Student: A strand at this binding site carries the target's only tryptophan. The target is small ribosomal subunit protein bS6 from Methylibium petroleiphilum, and the binder is a nanobody.

Target: MRHYEIVLLIHPDQSEQVPAMLERYKGLVTAAGGKVHRVEDWGRRQLAYLINKLAKAHYLCLNIECSKETLLELETGFKFNDAVLRHLTVVKSKAETAPSIMMKAVEREESRKAPQPQEAAA

Starting nanobody: QVQLQESGGGLVQAGGSLRLSCAASGGFSAADIFGWFRQAPGKEREFVAASNLLGGRTYYADSVRGRFTISRDNAKNTVYLEMNSLKPEDTAVYYCAAADPLVLEGRGPEDYDFWGQGTQVTVSS

Here is the predicted structure of the unmutated complex.
Amino acid sequence: MRHYEIVLLIHPDQSEQVPAMLERYKGLVTAAGGKVHRVEDWGRRQLAYLINKLAKAHYLCLNIECSKETLLELETGFKFNDAVLRHLTVVKSKAETAPSIMMKAVEREESRKAPQPQEAAA
Amino acid sequence: QVQLQESGGGLVQAGGSLRLSCAASGGFSAADIFGWFRQAPGKEREFVAASNLLGGRTYYADSVRGRFTISRDNAKNTVYLEMNSLKPEDTAVYYCAAADPLVLEGRGPEDYDFWGQGTQVTVSS
Repeated sequence: MRHYEIVLLIHPDQSEQVPAMLERYKGLVTAAGGKVHRVEDWGRRQLAYLINKLAKAHYLCLNIECSKETLLELETGFKFNDAVLRHLTVVKSKAETAPSIMMKAVEREESRKAPQPQEAAA
Repeated sequence: QVQLQESGGGLVQAGGSLRLSCAASGGFSAADIFGWFRQAPGKEREFVAASNLLGGRTYYADSVRGRFTISRDNAKNTVYLEMNSLKPEDTAVYYCAAADPLVLEGRGPEDYDFWGQGTQVTVSS
């Protein structure tokens, strides 16, 4: 078992599928005896560069502990899923559990907007 | 909290090489932007190099292009600056800095929220 961080950039029109995608990825990891240490949903964000002529992507950041075989299964799924524009996988020496810089900014944004009514008709 | 600690500075002869390290801890992502800046006495802090791993890009100041290389060891949460063909003009305190992935190039010190304490590099002629 090794620690990995995976950053996923998802097509911005596929944001509604993200919860299902995350459950599928977490399920693959845990079913194989791995652990999910941190999952961060950064939302749709402006890209620093165009990817496939898109200016936005939905960002996800997963920190997992799994076998090499489970990682290969995940990455094969990323490559064959047209909704996944890009992924970045890095090996980590330990579990990352603290919120990232980006997640702290996301949480700050959400706490400033949390009391507002949600629009059901939008 | 992100904490950054530089090391590897020192005294070196002109034409020599040094490798600076920046150990990062306390909640970061491989998507975060890391940069190196330097400050000579009496001068403003100037950009040296930045790494945007997610965007697949590195940026260098013109004065160091071809001589310095920024790189990462993601397993150890460590960022490096490999400095070759050093000149007396490279003498400065070198700082490591970090910013969220929404920063475009990271050339300005205003782009960075977290800074190390710096490590001295002195290049003798």

How does the binder meet that tryptophan?

Tutor: Binder Ser29, Ala31 and Pro101 lie against it, at target Trp42. Numbering runs sequentially along each chain, without an antibody scheme. All structures and outcomes here are computed, not measured, with each effect drawn from comparing predicted interfaces.

Student: The first trial is L54E/L104R. In CDR2, Leu54 rests on target Val7, Leu9, Tyr59 and Leu88, and its backbone hydrogen-bonds to Arg86. In CDR3, Leu104 touches target Ala48. What happens?

Tutor: Predicted binding is far weaker, and the binder has no reliable placement. Burying glutamate among hydrophobic side chains is probably costly, though the arginine may contribute.

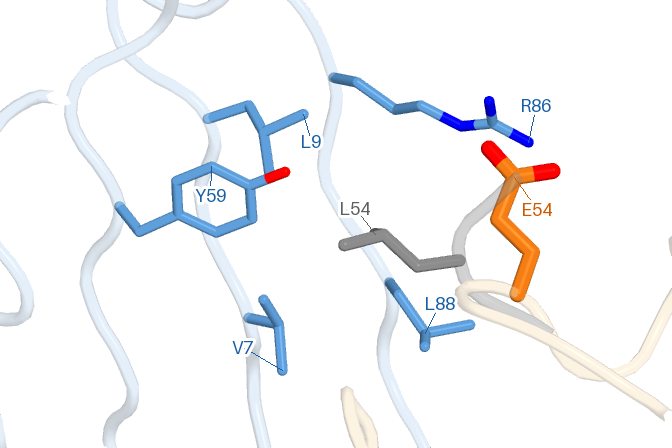
L54E overlaid on the earlier pose near target Val7, Leu9 and Leu88, with the old side chain gray, the new one orange and target residues blue. In every panel, a dashed line is a polar contact in that particular model; only those that persist from model to model count as bonds in the text.

Student: What about S29Y/R57K? Ser29 in CDR1 hydrogen-bonds to target Glu5 and touches Trp42, while Arg57 has no lasting contact.

Tutor: Predicted binding weakens sharply, leaving the pose uncertain. Tyrosine may be too large for the space beside Trp42, but the edits are not separated.

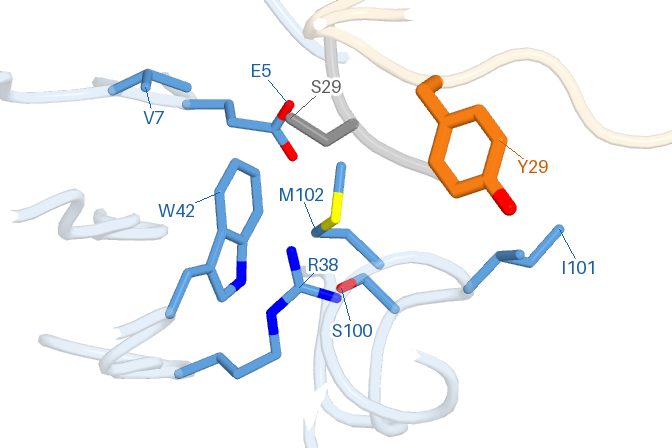
S29Y near target Glu5, Arg38 and Trp42.

Student: And G55F/G106P? Gly55 only grazes target Tyr49 and Arg86, and Gly106 makes no steady contact.

Tutor: Predicted binding is much stronger, and both edits carry forward. Phe55 lies against target Leu47, Ala48, Tyr49 and Ile51, although binder Leu54 loses target Tyr59. The ring plausibly covers a hydrophobic loop that glycine leaves exposed. Pro106 has no steady contact, but could help by stiffening CDR3, so the credit cannot be divided.

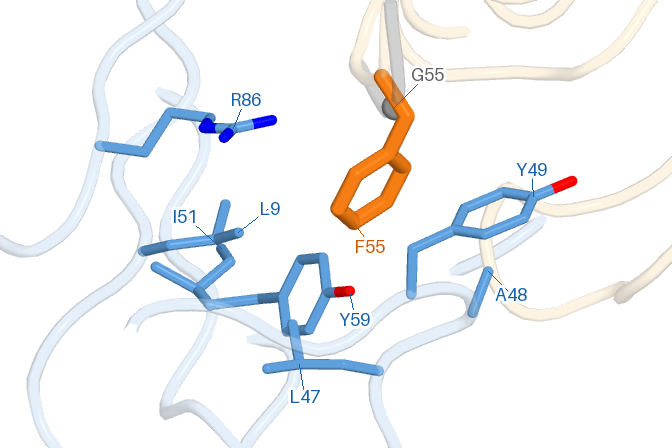
G55F beside target Leu47, Ala48, Tyr49 and Ile51.

Student: Next comes L54I/F55L. Leu54 now sits on target Leu9 and Leu88, and Phe55 on that loop. Does the exact shape matter?

Tutor: Apparently, since predicted binding is far weaker than for the best design so far, with no trustworthy pose. Isoleucine branches closer to the backbone, and leucine lacks the broad ring. Either could spoil the fit despite being hydrophobic.

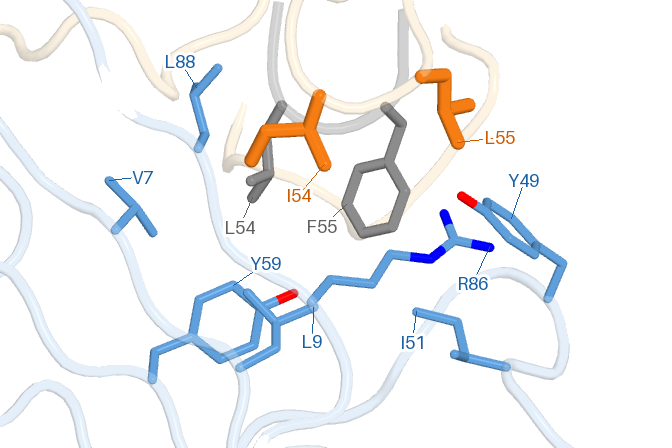
L54I/F55L near target Leu9, Tyr49, Ile51 and Leu88.

Student: How does A30L/D100N fare? Ala30 touches target Val90 and hydrogen-bonds to Glu5 through its backbone. Asp100 lies against target Met102.

Tutor: The result is much weaker predicted binding and an unsettled placement. With its backbone so close to the target's sheet, position 30 may lack room for leucine. Asparagine's share is unknown.

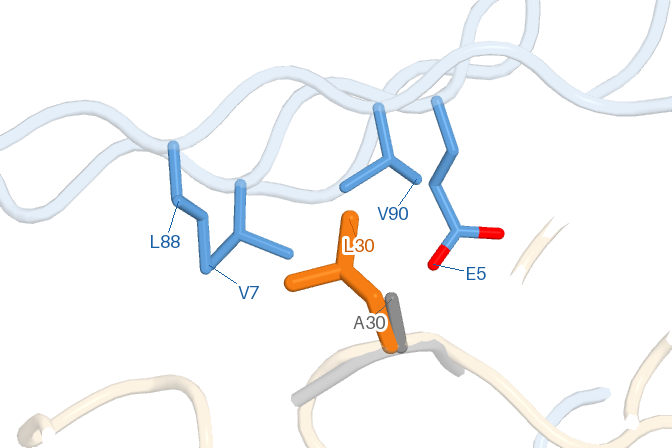
A30L near target Glu5, Val7, Leu88 and Val90.

Student: Then G27W/F28V. Gly27 brushes the target from Ala98 to Ile101 and at Lys104, and Phe28's backbone hydrogen-bonds to target Arg38.

Tutor: Predicted binding becomes far weaker, with no dependable pose. Losing both a flexible glycine and a neighboring ring may reshape CDR1, though no contacts are available to confirm that.

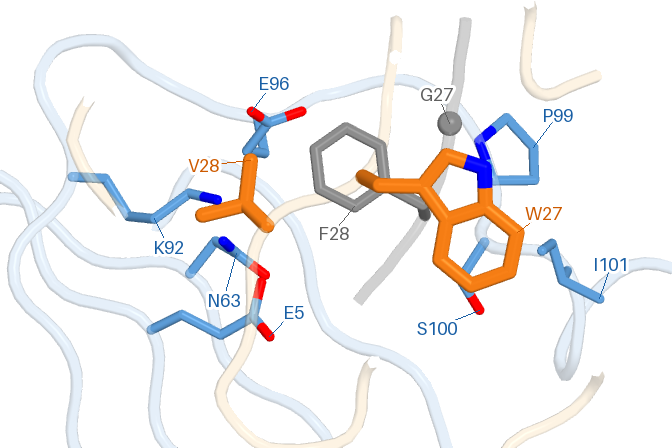
G27W/F28V overlaid on the earlier pose near target Pro99, Ser100 and Ile101.

Student: What of A30K/L54N? Ala30 still meets target Glu5 and Val90, and Leu54 meets Leu9 and Leu88.

Tutor: This pair also makes predicted binding much weaker and the placement doubtful. Lysine might seem suited to Glu5, but like leucine it may crowd alanine's spot. Asparagine, meanwhile, brings a polar group to a hydrophobic patch. Either could be responsible.

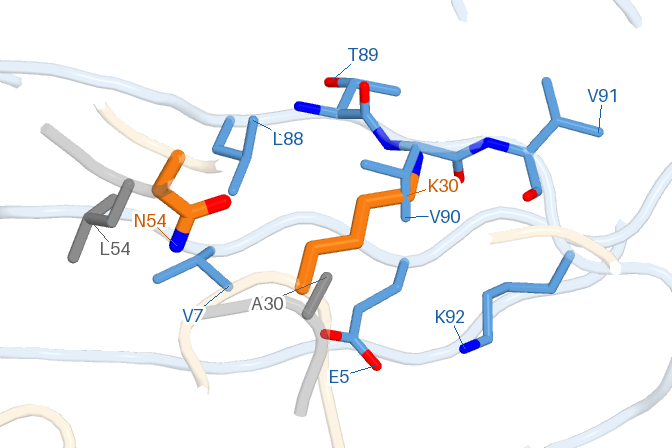
A30K/L54N overlaid on the earlier pose near target Glu5, Leu88 and Val90.

Student: What does G26E do? Gly26's backbone hydrogen-bonds to target Lys104.

Tutor: Predicted binding is essentially unchanged, so the edit is not kept. Glu26 forms a salt bridge with target Lys94 but also approaches the negatively charged Glu96. Binder Phe28 and Asn77 lose their hydrogen bonds to target Arg38 and Glu96, and binder Ser29 slips off target Trp42. Gains and losses seem to cancel.

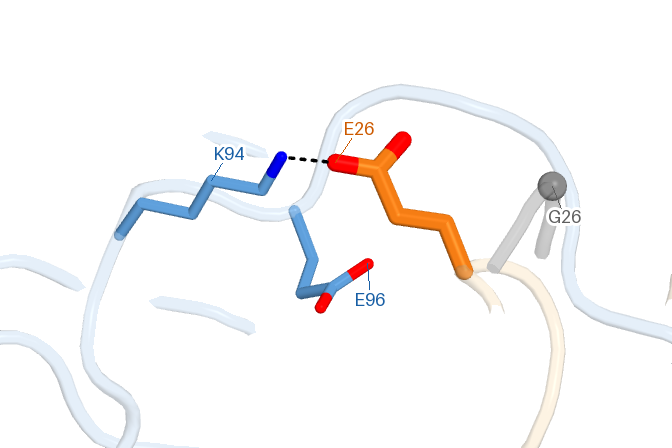
G26E near target Lys94 and Glu96.

Student: And P101Y, where the binder's proline touches target Trp42 and Met102?

Tutor: That edit alone leaves predicted binding far weaker, without a credible pose. Proline probably supplies a compact fit and a constrained backbone, and tyrosine preserves neither.

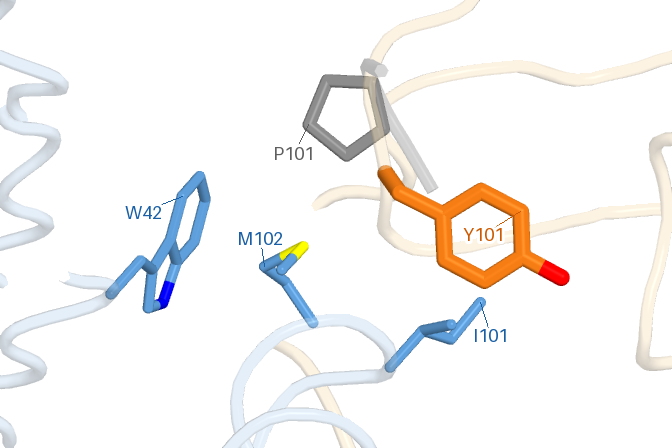
P101Y overlaid on the earlier pose near target Trp42, Ile101 and Met102.

Student: Now F28D/R57I. Phe28 has its backbone bond to target Arg38, and Arg57 by now leans on target Tyr49.

Tutor: Much weaker predicted binding follows, and the pose is unresolved. A possible charge pairing with Arg38 does not rescue it. As with valine at 28, losing the ring may unsettle CDR1, but both trials include another edit.

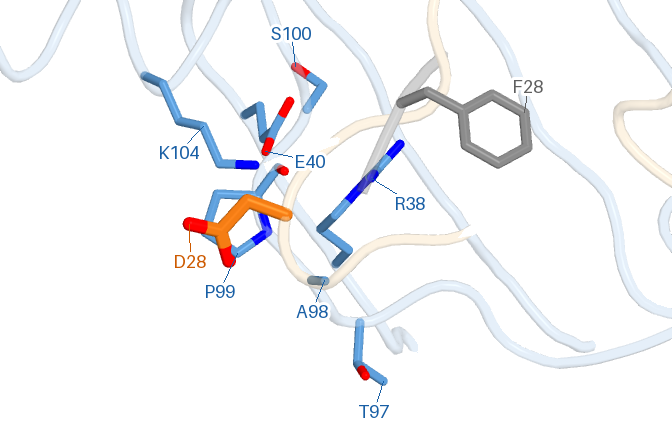
F28D overlaid on the earlier pose near target Arg38, Glu40 and Lys104.

Student: What about D100L, replacing the aspartate against target Met102?

Tutor: Predicted binding is stronger, and Leu100 joins the best design so far. It touches both Ile101 and Met102 on the target's helix, which likely prefers a hydrocarbon neighbor to a charge. Binder Leu54 also regains target Tyr59. The gain comes despite lost hydrogen bonds from binder Phe28, Ala75 and Asn77 to target Arg38, Ser93 and Glu96, respectively.

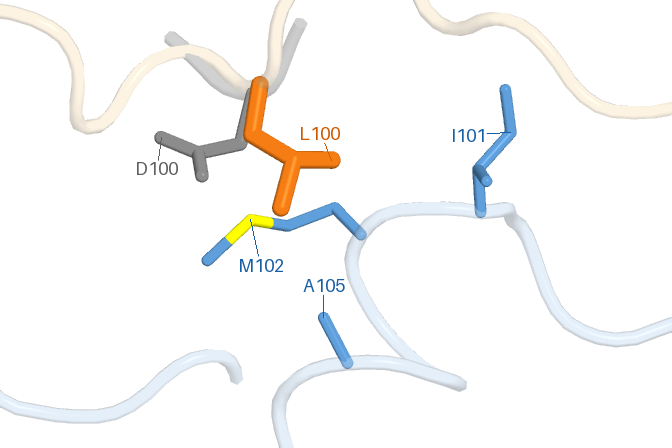
D100L beside target Ile101, Met102 and Ala105.

Student: Phe114 also touches target Ile101. What does F114Y change?

Tutor: Predicted binding stays about level, so phenylalanine remains. Tyr114 keeps the same contact, suggesting that the ring does the work and the hydroxyl adds little.

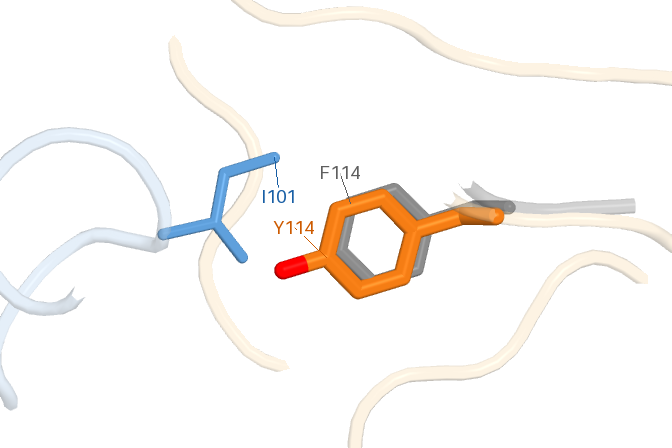
F114Y beside target Ile101.

Student: How about S29T/I33V? Ser29 rests on target Trp42, and Ile33 has no consistent target contact.

Tutor: The pair gives stronger predicted binding, and both edits are kept. Thr29 stays on Trp42, and Val33 still has no steady contact. Binder Ala75 gains a backbone hydrogen bond with target Val91, while binder Leu54 loses target Tyr59. Threonine's extra methyl may fit where tyrosine seems too bulky, but the contacts do not settle which edit helps.

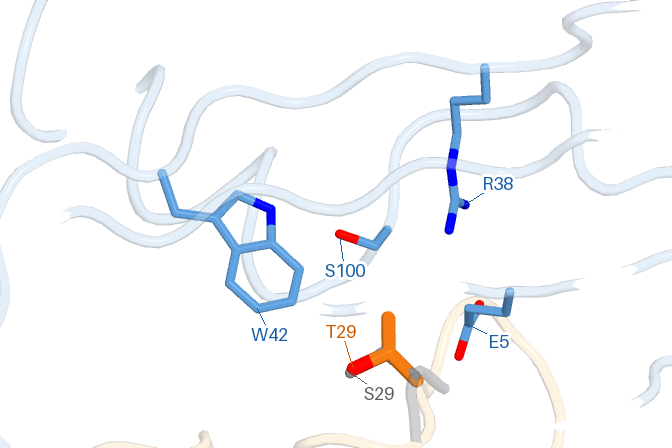
S29T near target Glu5, Arg38 and Trp42.

Student: Next is A31L/L54W. Ala31 touches target Val7 and Trp42, and Leu54 touches Val7, Leu9 and Leu88.

Tutor: Predicted binding is far weaker, with no convincing placement. Both positions border Val7, so enlarging them may overfill that area. Every replacement of Leu54 has fared badly, though always alongside another edit.

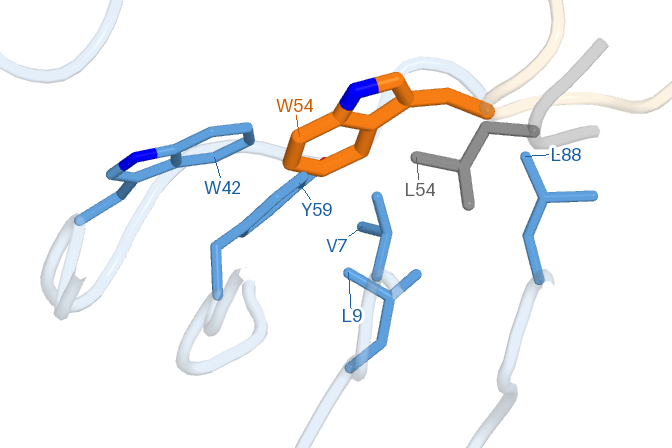
L54W overlaid on the earlier pose near target Val7, Leu9, Trp42 and Leu88.

Student: And G26I/G27V? Gly26 now skims target Ile101, and Gly27 shares a backbone hydrogen bond with it.

Tutor: Here predicted binding is weaker. Val27 keeps that bond and adds target Pro99 and Ser100, while Ile26 finds no steady partner. Binder Ala30 gains target Leu88, but binder Asn77 loses its hydrogen bond to target Lys92. Branched residues may strain a loop suited to glycine, offsetting the added packing.

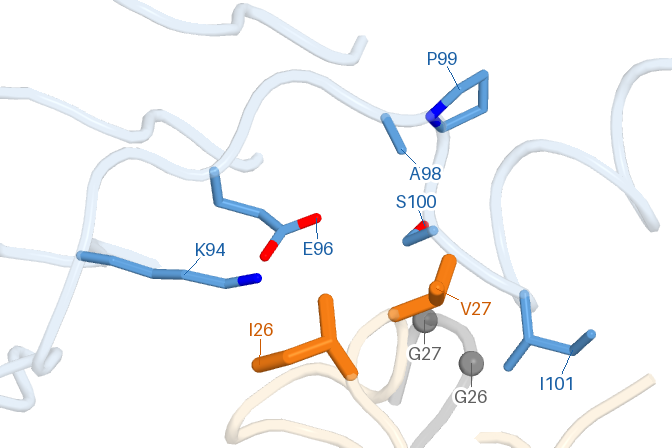
G26I/G27V near target Pro99, Ser100 and Ile101.

Student: What happens with T29S/L100D, which restores two starting residues? Thr29 touches target Trp42, and Leu100 touches Ile101 and Met102.

Tutor: Predicted binding turns much weaker. Ser29 still meets Trp42, but Asp100 reaches only Met102, and binder Leu54 loses target Val7. Hydrogen bonds return from binder Ala75 and Asn77 to target Ser93 and Glu96, without compensating. This fits a preference for leucine at 100 and hints that Thr29 matters, since Val33 is still present.

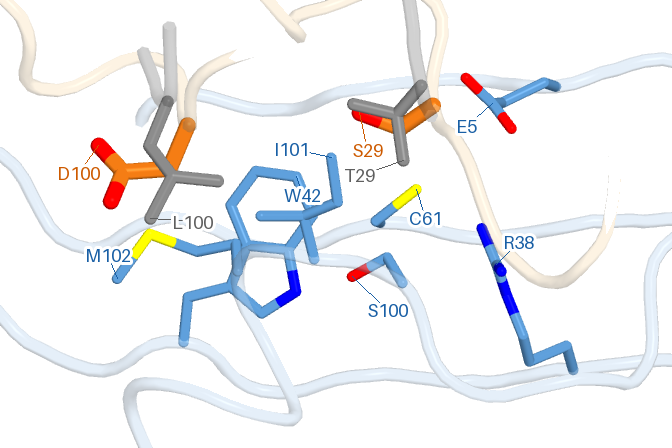
T29S/L100D near target Trp42, Ile101 and Met102.

Student: Which design is best overall?

Tutor: The one carrying S29T/I33V/G55F/D100L/G106P. Its modelled interface is confident, and its predicted binding is far stronger than the starting nanobody's.

Final design: QVQLQESGGGLVQAGGSLRLSCAASGGFTAADVFGWFRQAPGKEREFVAASNLLFGRTYYADSVRGRFTISRDNAKNTVYLEMNSLKPEDTAVYYCAAALPLVLEPRGPEDYDFWGQGTQVTVSS

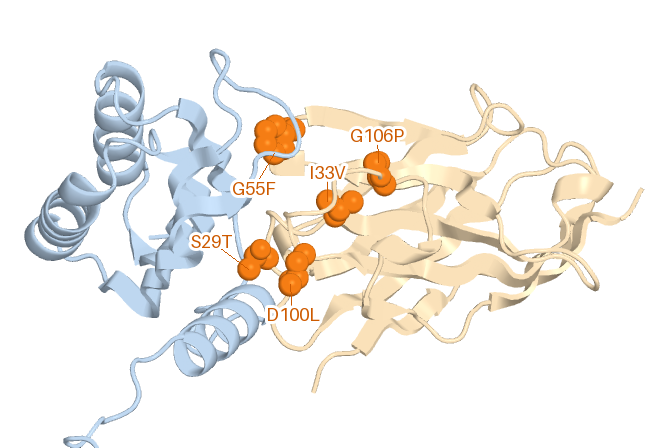
The whole final complex, with the target pale blue, the binder pale orange and side chains that differ from the start as orange spheres.

Student: So what does this target want from a binder?

Tutor: The predictions favor closely fitted hydrophobic contacts. On the sheet, that means leucines at binder 53 and 54 over target Leu88, with Leu54 also reaching Val7 and Leu9. Small residues at binder 29 to 31, here threonine and two alanines, suit target Trp42, Val90 and Val7. The target loop around Tyr49 appears to favor an aromatic ring at binder 55. The helix bearing target Ile101 and Met102 suits binder Leu100, Pro101 and rings at 28 and 114. Binder framework residues Asn74, Ala75 and Asn77 add hydrogen bonds along target Val91 to Ser93.

The predictions argue against bulk at binder 29 to 31, branched residues replacing the glycines at 26 and 27, and polar or reshaped side chains at 54, though all that evidence comes from paired edits. Single edits disfavor tyrosine in place of binder Pro101 and aspartate in place of Leu100, and show no clear gain from a salt bridge at the edge of the site.